Substitutions in an antibody against an Aquimarina helix-turn-helix protein

The target is a helix-turn-helix type 11 domain-containing protein from Aquimarina, or possibly one domain of it: MDCMIKHIKIIERMDQLIRLQATGAPEKFAKRLEISRTKLYRMIKLMRAFNAPIEYDIAIQSYVYTEAVGFSFGFYIRR

The starting antibody Fv, with each chain numbered sequentially, is: VH: QVELVQSGAEVKKPGESLKISCKGSGYTFTSYFLGWVRQAPGKGLEWMGIIHPEFNVARYSPSFQGQVTISADKSISTAYLQWSSLKASDTAMYYCARGLRRLSASVFAYWGQGTLVTVSS VL: DIALTQPASVSGSPGQSITISCTGTSSNIGAGDSVSWYQQHPGKAPKLMIYEVSKRPSGVSNRFSGSKSGNTASLTISGLQAEDEADYYCSSPEKGKPLVVFGGGTKLTVL

In silico complex, binder last:
Amino acid sequence: MDCMIKHIKIIERMDQLIRLQATGAPEKFAKRLEISRTKLYRMIKLMRAFNAPIEYDIAIQSYVYTEAVGFSFGFYIRR
Amino acid sequence: QVELVQSGAEVKKPGESLKISCKGSGYTFTSYFLGWVRQAPGKGLEWMGIIHPEFNVARYSPSFQGQVTISADKSISTAYLQWSSLKASDTAMYYCARGLRRLSASVFAYWGQGTLVTVSS
Amino acid sequence: DIALTQPASVSGSPGQSITISCTGTSSNIGAGDSVSWYQQHPGKAPKLMIYEVSKRPSGVSNRFSGSKSGNTASLTISGLQAEDEADYYCSSPEKGKPLVVFGGGTKLTVL
Repeated sequence: MDCMIKHIKIIERMDQLIRLQATGAPEKFAKRLEISRTKLYRMIKLMRAFNAPIEYDIAIQSYVYTEAVGFSFGFYIRR
Repeated sequence: QVELVQSGAEVKKPGESLKISCKGSGYTFTSYFLGWVRQAPGKGLEWMGIIHPEFNVARYSPSFQGQVTISADKSISTAYLQWSSLKASDTAMYYCARGLRRLSASVFAYWGQGTLVTVSS
Repeated sequence: DIALTQPASVSGSPGQSITISCTGTSSNIGAGDSVSWYQQHPGKAPKLMIYEVSKRPSGVSNRFSGSKSGNTASLTISGLQAEDEADYYCSSPEKGKPLVVFGGGTKLTVL
């Protein structure tokens, strides 16, 4: 439970930087998130398991979304 | 309550510098995108750019790239819009706006009151 | 920079329904479900009325509804009231860029 909340917070920060196309290379991205590179790669893999279309763009040195995506966590009342 | 309070109106001459501010309260400032929108007198809304205040990373509309600087000081929950050399064409109302949710980069639910900038000789 | 196209003005009578169109391209309106609509009264900041094509924020009347087909989004206001007289702007992100575009705005007059 505690681990799930921490992962969600990391994913939110990752999504925010990916949307700005401002992650930097993997080393810089991991440093900004205050996680290891190994953890970063695991988190990217997790996001892809949720169908996030993430690729690394060498020309701009950033992870990017290759398709338009929506992303949210939480529950809402369907009515 | 989420509130965005902008600095007061400015009257400037061409060539002068200017830095206007937007202070956020009632929420975790570093968790949300904050954008700047221009509205020239009698004209429509123009998206200028957006900042992530935690990382102080900004992105700009092509029309404003190199024309302004967007920045944030997270220690005082304040974002800035800055010109190094104002032009008469910079005369406009400037709004700051916060994203609806933490992940909203294109949906602005909370708006400052606006800062009127008048640039004339 | 490609702006979204809106009619410059629309008008209607109290109690009627009106629709404001917002036309873009396959790279913005047509690329996803992120269209927003803003209402602006004279001298006031914009107010978010619709997001994600058709969703209303808390406190926005259900007289306001949104839809989209292809590259055109629509804002419909039913049961027009005098207070609805304002400028209305659509917006959309641009696919593959950290860029948002607004429409040129539509002045709604209630006669």

All structures and binding effects here come from computation rather than measurement.

Consider heavy S31H and F33K with light P98H. Does this candidate raise, lower or preserve binding against the reference, the best design so far? Prediction: it lowers it sharply, so the start remains the reference. In CDR-H1, the S31 backbone hydrogen-bonds to target Q16 and F33 rests against target Q16 and L20, while P98 in CDR-L3 meets target L20 and Q21. The candidate has no reliable pose, and no single substitution can be blamed.

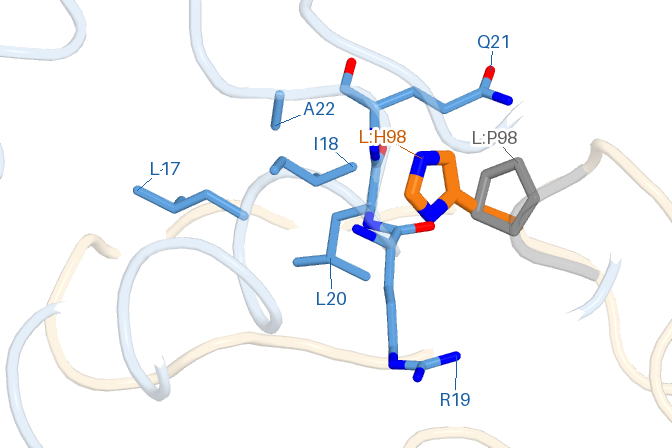
Light P98H overlaid on the reference pose near target L20 and Q21, with the old side chain gray, the new one orange and the target blue. Each close-up shows one of several predicted models, with close polar atoms joined by dashes; the text follows the consensus of the predictions, so the two can differ.

Can I order heavy I50P, R59I and L103F without worrying about losing binding? Prediction: no, binding likely drops steeply. In CDR-H2, I50 grazes target L20 and R59 hydrogen-bonds to the target backbone at L20 and Q21. L103 in CDR-H3 lies against target E12, D15, Q16 and F71. The new contacts are uncertain, though an isoleucine side chain cannot make arginine's hydrogen bonds.

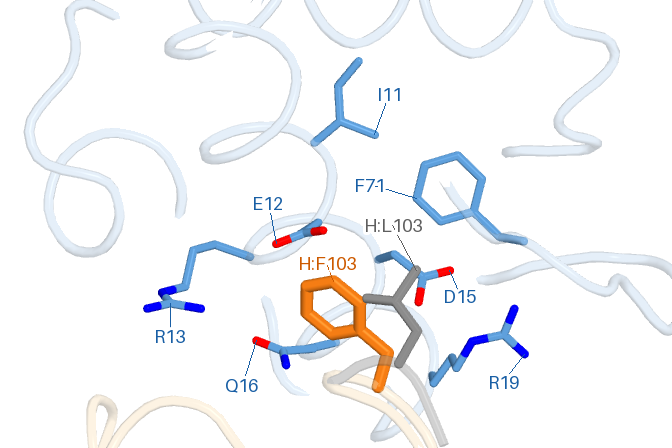
Heavy L103F overlaid on the reference pose near target E12, D15, Q16 and F71.

Is heavy F33G bad news for binding? Prediction: yes, very bad news. Glycine removes the ring that covers Q16 and L20 on the target helix, and the candidate cannot be placed with confidence. Since nothing else changes, that ring probably supplies important packing.

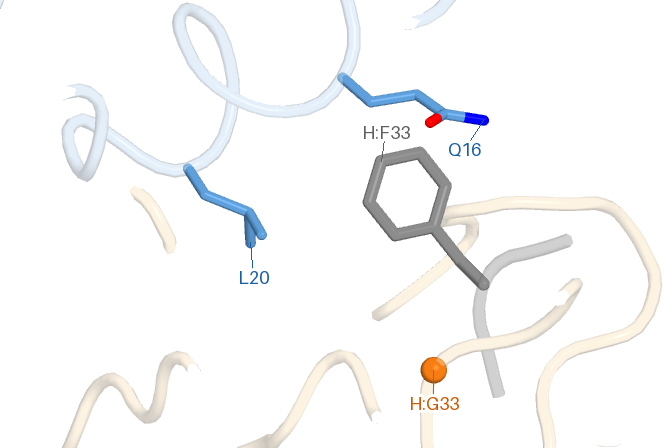
Heavy F33G beside target Q16 and L20.

How would you characterise the effect of heavy F55Y? Prediction: unfavourable, as binding suffers. This CDR-H2 phenylalanine nestles among target R13, L17 and R32. Tyrosine adds only a hydroxyl, which may sit poorly among the carbon-rich parts of those side chains, but there is no dependable pose to confirm that.

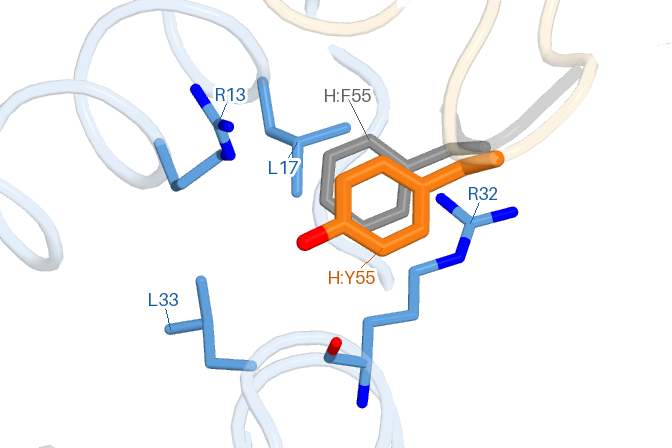
Heavy F55Y overlaid on the reference pose near target R13, L17, R32 and L33.

Does the heavy T30I candidate retain less affinity than the reference? Prediction: no, it retains about the same, and the reference stays. The CDR-H1 threonine only brushes target R13, and isoleucine makes no lasting contact. Heavy F55 also loses its packing against target R13, apparently at little cost.

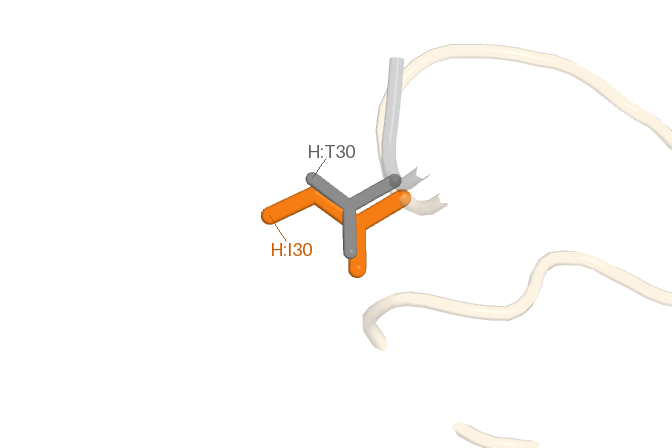
Heavy T30I, with no target residue near enough to draw.

Consider heavy F33L, F55Q and L103Y. Do they raise, lower or preserve binding? Prediction: they lower it greatly. The rings covering target L20 and L17 give way to a smaller leucine and a polar glutamine, while a bulkier tyrosine replaces the leucine beside target F71. No trustworthy pose emerges, and the separate effects are unknown.

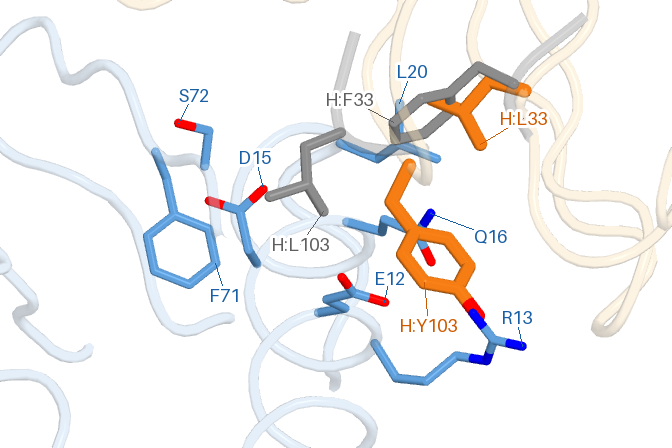
Heavy L103Y and F33L overlaid on the reference pose near target D15, Q16, L20 and F71.

Can I order heavy F55L with light G96H and P98S and expect to keep binding? Prediction: no, a large drop is likely. Heavy F55 loses the ring that meets target L17, and CDR-L3 loses the glycine whose backbone hydrogen-bonds to target Q21, along with the nearby proline. Replacing glycine and proline could reshape that loop, although the candidate's placement is unresolved.

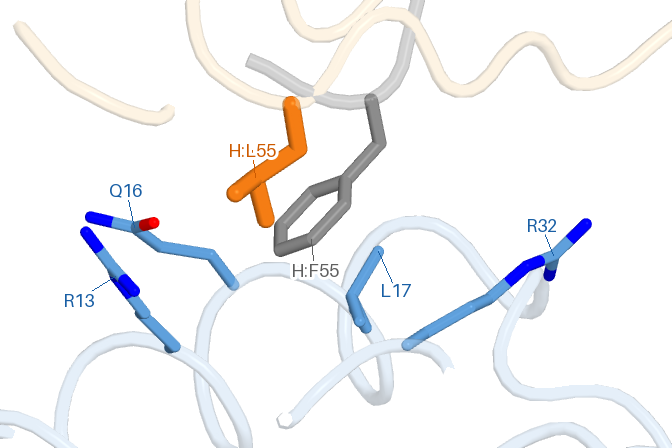
Heavy F55L beside target R13, Q16, L17 and R32.

May I ask whether heavy R59L is bad news for binding? Prediction: yes, binding is far weaker. Arginine lies against target L20 and A22 and hydrogen-bonds to the backbone of target L20 and Q21, where the helix ends. Exposed carbonyls at a helix end suit a positive hydrogen-bond donor, which may explain why nonpolar leucine yields no convincing pose.

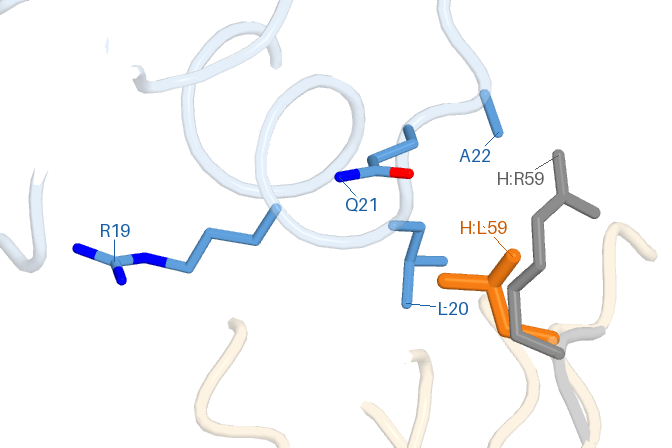
Heavy R59L overlaid on the reference pose near target L20, Q21 and A22.

What is the effect of heavy L103V on binding? Prediction: neutral, and it is not carried forward. Leucine touches target E12, D15, Q16 and F71, whereas the shorter valine reaches only F71. Leucine's packing against the helix therefore seems to add little.

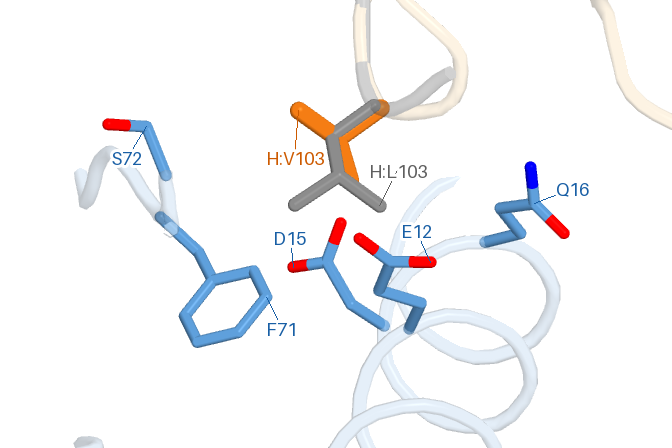
Heavy L103V beside target E12, D15, Q16 and F71.

Does heavy S31N leave less affinity than the reference has? Prediction: no, about the same, so the start is still the reference. Asparagine keeps the backbone hydrogen bond to target Q16 and adds a hydrogen bond to target R13. Polar groups give up water in order to pair, which may cancel the gain.

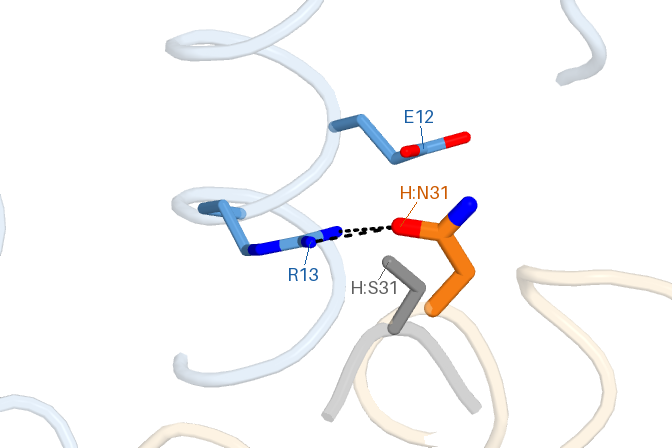
Heavy S31N beside target E12 and R13.

Consider heavy H52S. Does it raise, lower or preserve binding? Prediction: it raises it greatly, and this candidate becomes the reference. The CDR-H2 histidine presses against target Q16 and hydrogen-bonds to it, and serine keeps a hydrogen bond with much less bulk.

The neighbours adjust too. Target Q16 loses its bonds to the backbones of heavy S31 and R102 and pairs with that of heavy T30. Target R19 gains packing from heavy F33 and a hydrogen bond from the heavy L103 backbone. The smaller residue plausibly lets the loops settle better around the helix.

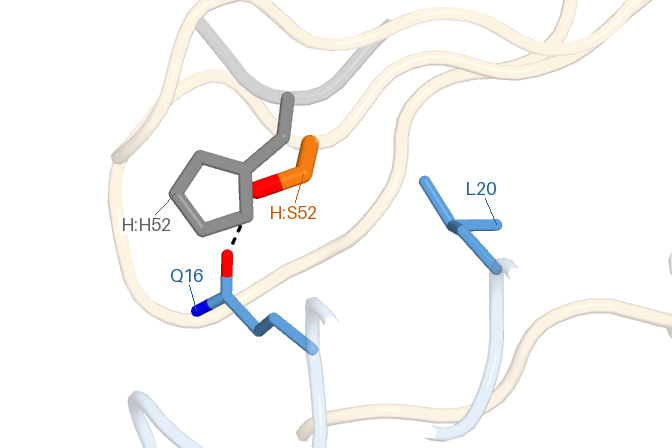
Heavy H52S beside target Q16 and L20.

Can I order heavy L103S without risking binding? Prediction: yes, binding should improve, and the substitution joins H52S in the reference. Serine keeps the backbone hydrogen bond to target R19 and the contact with target F71, trading target E12 and D15 for G70. Withdrawing a greasy side chain from those acids may help, but valine also withdrew without benefit before H52S was present, so polarity or the altered surroundings may matter.

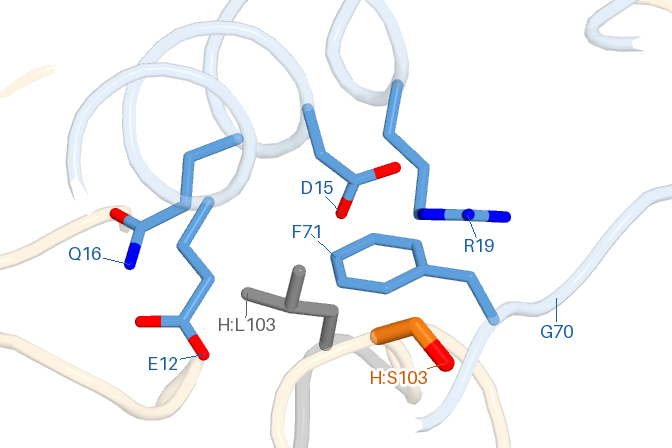
Heavy L103S beside target E12, D15, R19, G70 and F71.

Are heavy I50L and F55V with light G96S bad news for binding? Prediction: yes, very much so. The antibody adopts a different pose. Heavy V55 meets target L20 where phenylalanine met R13 and L17, heavy L50 grazes target I60 instead of L20, and light S96 lacks the backbone bond to target Q21. Which substitution drives the shift is unclear.

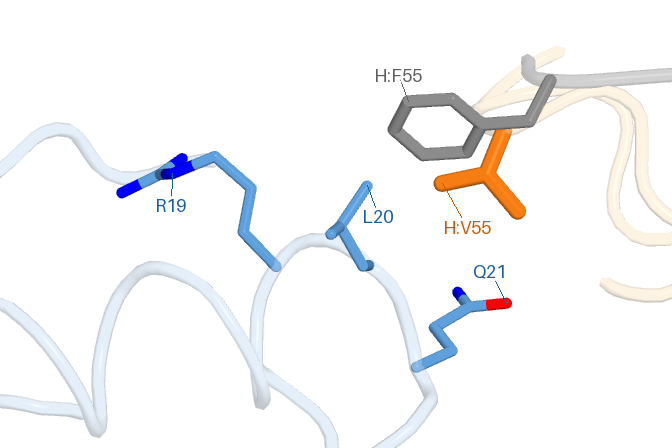
Heavy F55V near target R19, L20 and Q21, with the reference overlaid on the candidate's pose.

How would you characterise heavy S103D and A105D with light P98V? Prediction: favourable, as binding improves, and all three enter the reference. In CDR-H3, D103 hydrogen-bonds to the target F71 backbone in place of serine's contacts, while D105 only skims target R19, which alanine lay against. Light V98 covers target L20 and Q21 as proline did.

Some packing is also lost, between heavy S52 and target Q16 and between heavy R59 and target A22. Negative charge near target R19 may help, but the contacts do not clearly explain the gain.

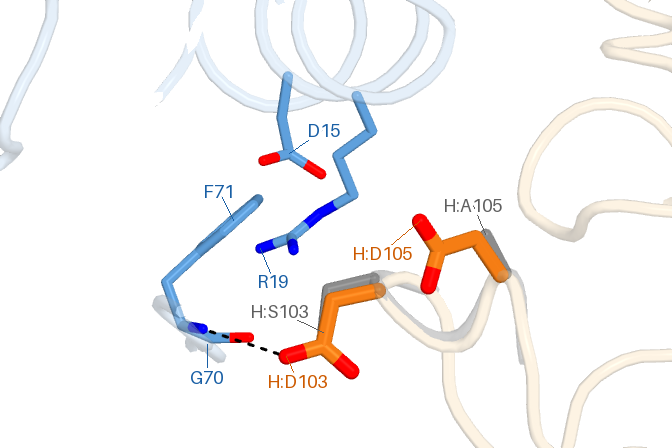
Heavy S103D and A105D beside target D15, R19, G70 and F71.

Does the candidate with heavy E54S, F55W and R59M retain less affinity than the reference? Prediction: yes, far less. Within CDR-H2, S54 turns a salt bridge with target R13 into a plain hydrogen bond, and M59 still touches target L20 but loses the bonds to the target backbone. Heavy K74 also ends up near the like-charged target R13. W55 adds contact with target L33 and a bond to the target R13 backbone, seemingly too little to compensate.

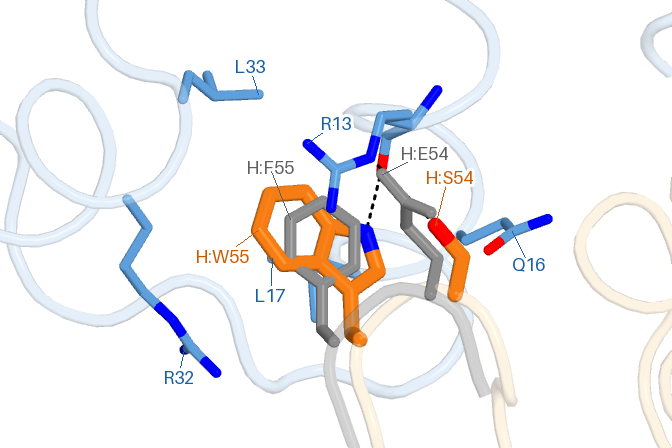
Heavy F55W and E54S beside target R13, L17, R32 and L33.

Consider heavy S31R and I51L with light S58T. Do they raise, lower or preserve binding? Prediction: they preserve it, and the reference is unchanged. Heavy R31 forms a salt bridge with target E12, where serine merely brushed target Q16. Heavy position 51 in CDR-H2 still grazes target L20, and light position 58 in CDR-L2 still makes no stable contact. Heavy I50 gains packing against target L20 and heavy R102 bonds to the target F73 backbone, so the contacts alone do not account for the flat result.

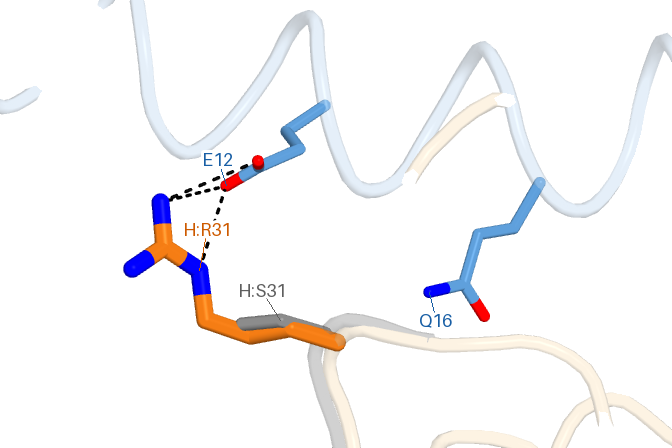
Heavy S31R beside target E12 and Q16.

Can I order heavy T30V, S31T and D105G without worrying about binding? Prediction: no, binding likely drops, and the reference stands. Heavy V30 keeps its backbone hydrogen bond to target Q16 and heavy T31 gains one, while heavy G105 loses aspartate's faint contact with target R19. Lost charge or a looser CDR-H3 could be responsible, but neither is tested alone.

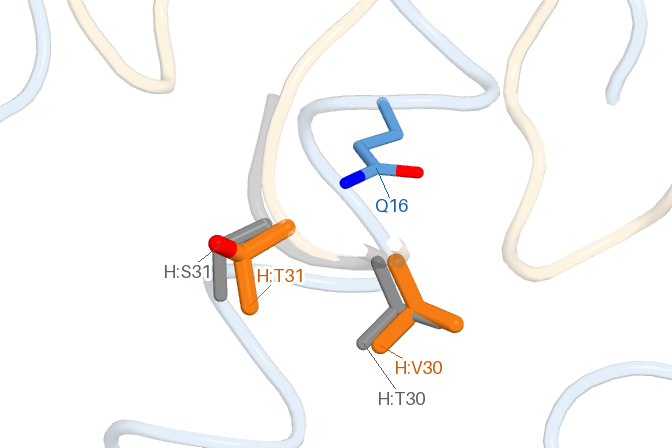
Heavy T30V and S31T beside target Q16.

The best design overall carries heavy H52S, L103D and A105D with light P98V. It has a confidently modelled interface and is predicted to bind far better than the start.

Its sequence is: VH: QVELVQSGAEVKKPGESLKISCKGSGYTFTSYFLGWVRQAPGKGLEWMGIISPEFNVARYSPSFQGQVTISADKSISTAYLQWSSLKASDTAMYYCARGLRRDSDSVFAYWGQGTLVTVSS VL: DIALTQPASVSGSPGQSITISCTGTSSNIGAGDSVSWYQQHPGKAPKLMIYEVSKRPSGVSNRFSGSKSGNTASLTISGLQAEDEADYYCSSPEKGKVLVVFGGGTKLTVL

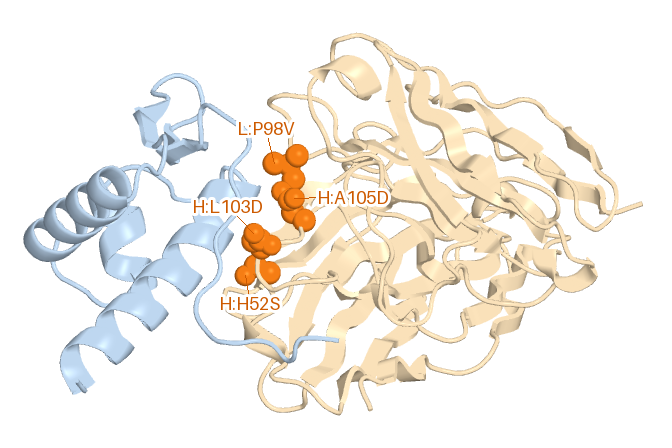
The whole final complex, with the target pale blue, the antibody pale orange and the side chains that differ from the start as orange spheres.

The predictions favour a binder that fits closely along the target helix from E12 to L20. The clearest gain comes from a small, polar serine at heavy 52, facing target Q16. Around it, they favour phenylalanines at heavy 33 and 55 to cover target L20 and L17, and arginine at heavy 59 to bond to the backbone where the helix ends. Complementary charges flank this core, with heavy E54 pairing with target R13 and heavy R102 with target E12.

Heavy 103, near target F71, does best with a short polar side chain. Aspartates at heavy 103 and 105 and valine at light 98 are favoured as a set, and light G96 is worth keeping for its backbone bond to target Q21. The predictions argue against stripping the ring from heavy 33, adding a hydroxyl at heavy 55, returning to histidine at heavy 52 or making heavy 59 nonpolar. Extra polar contacts from heavy 31 bring no evident gain in predicted binding.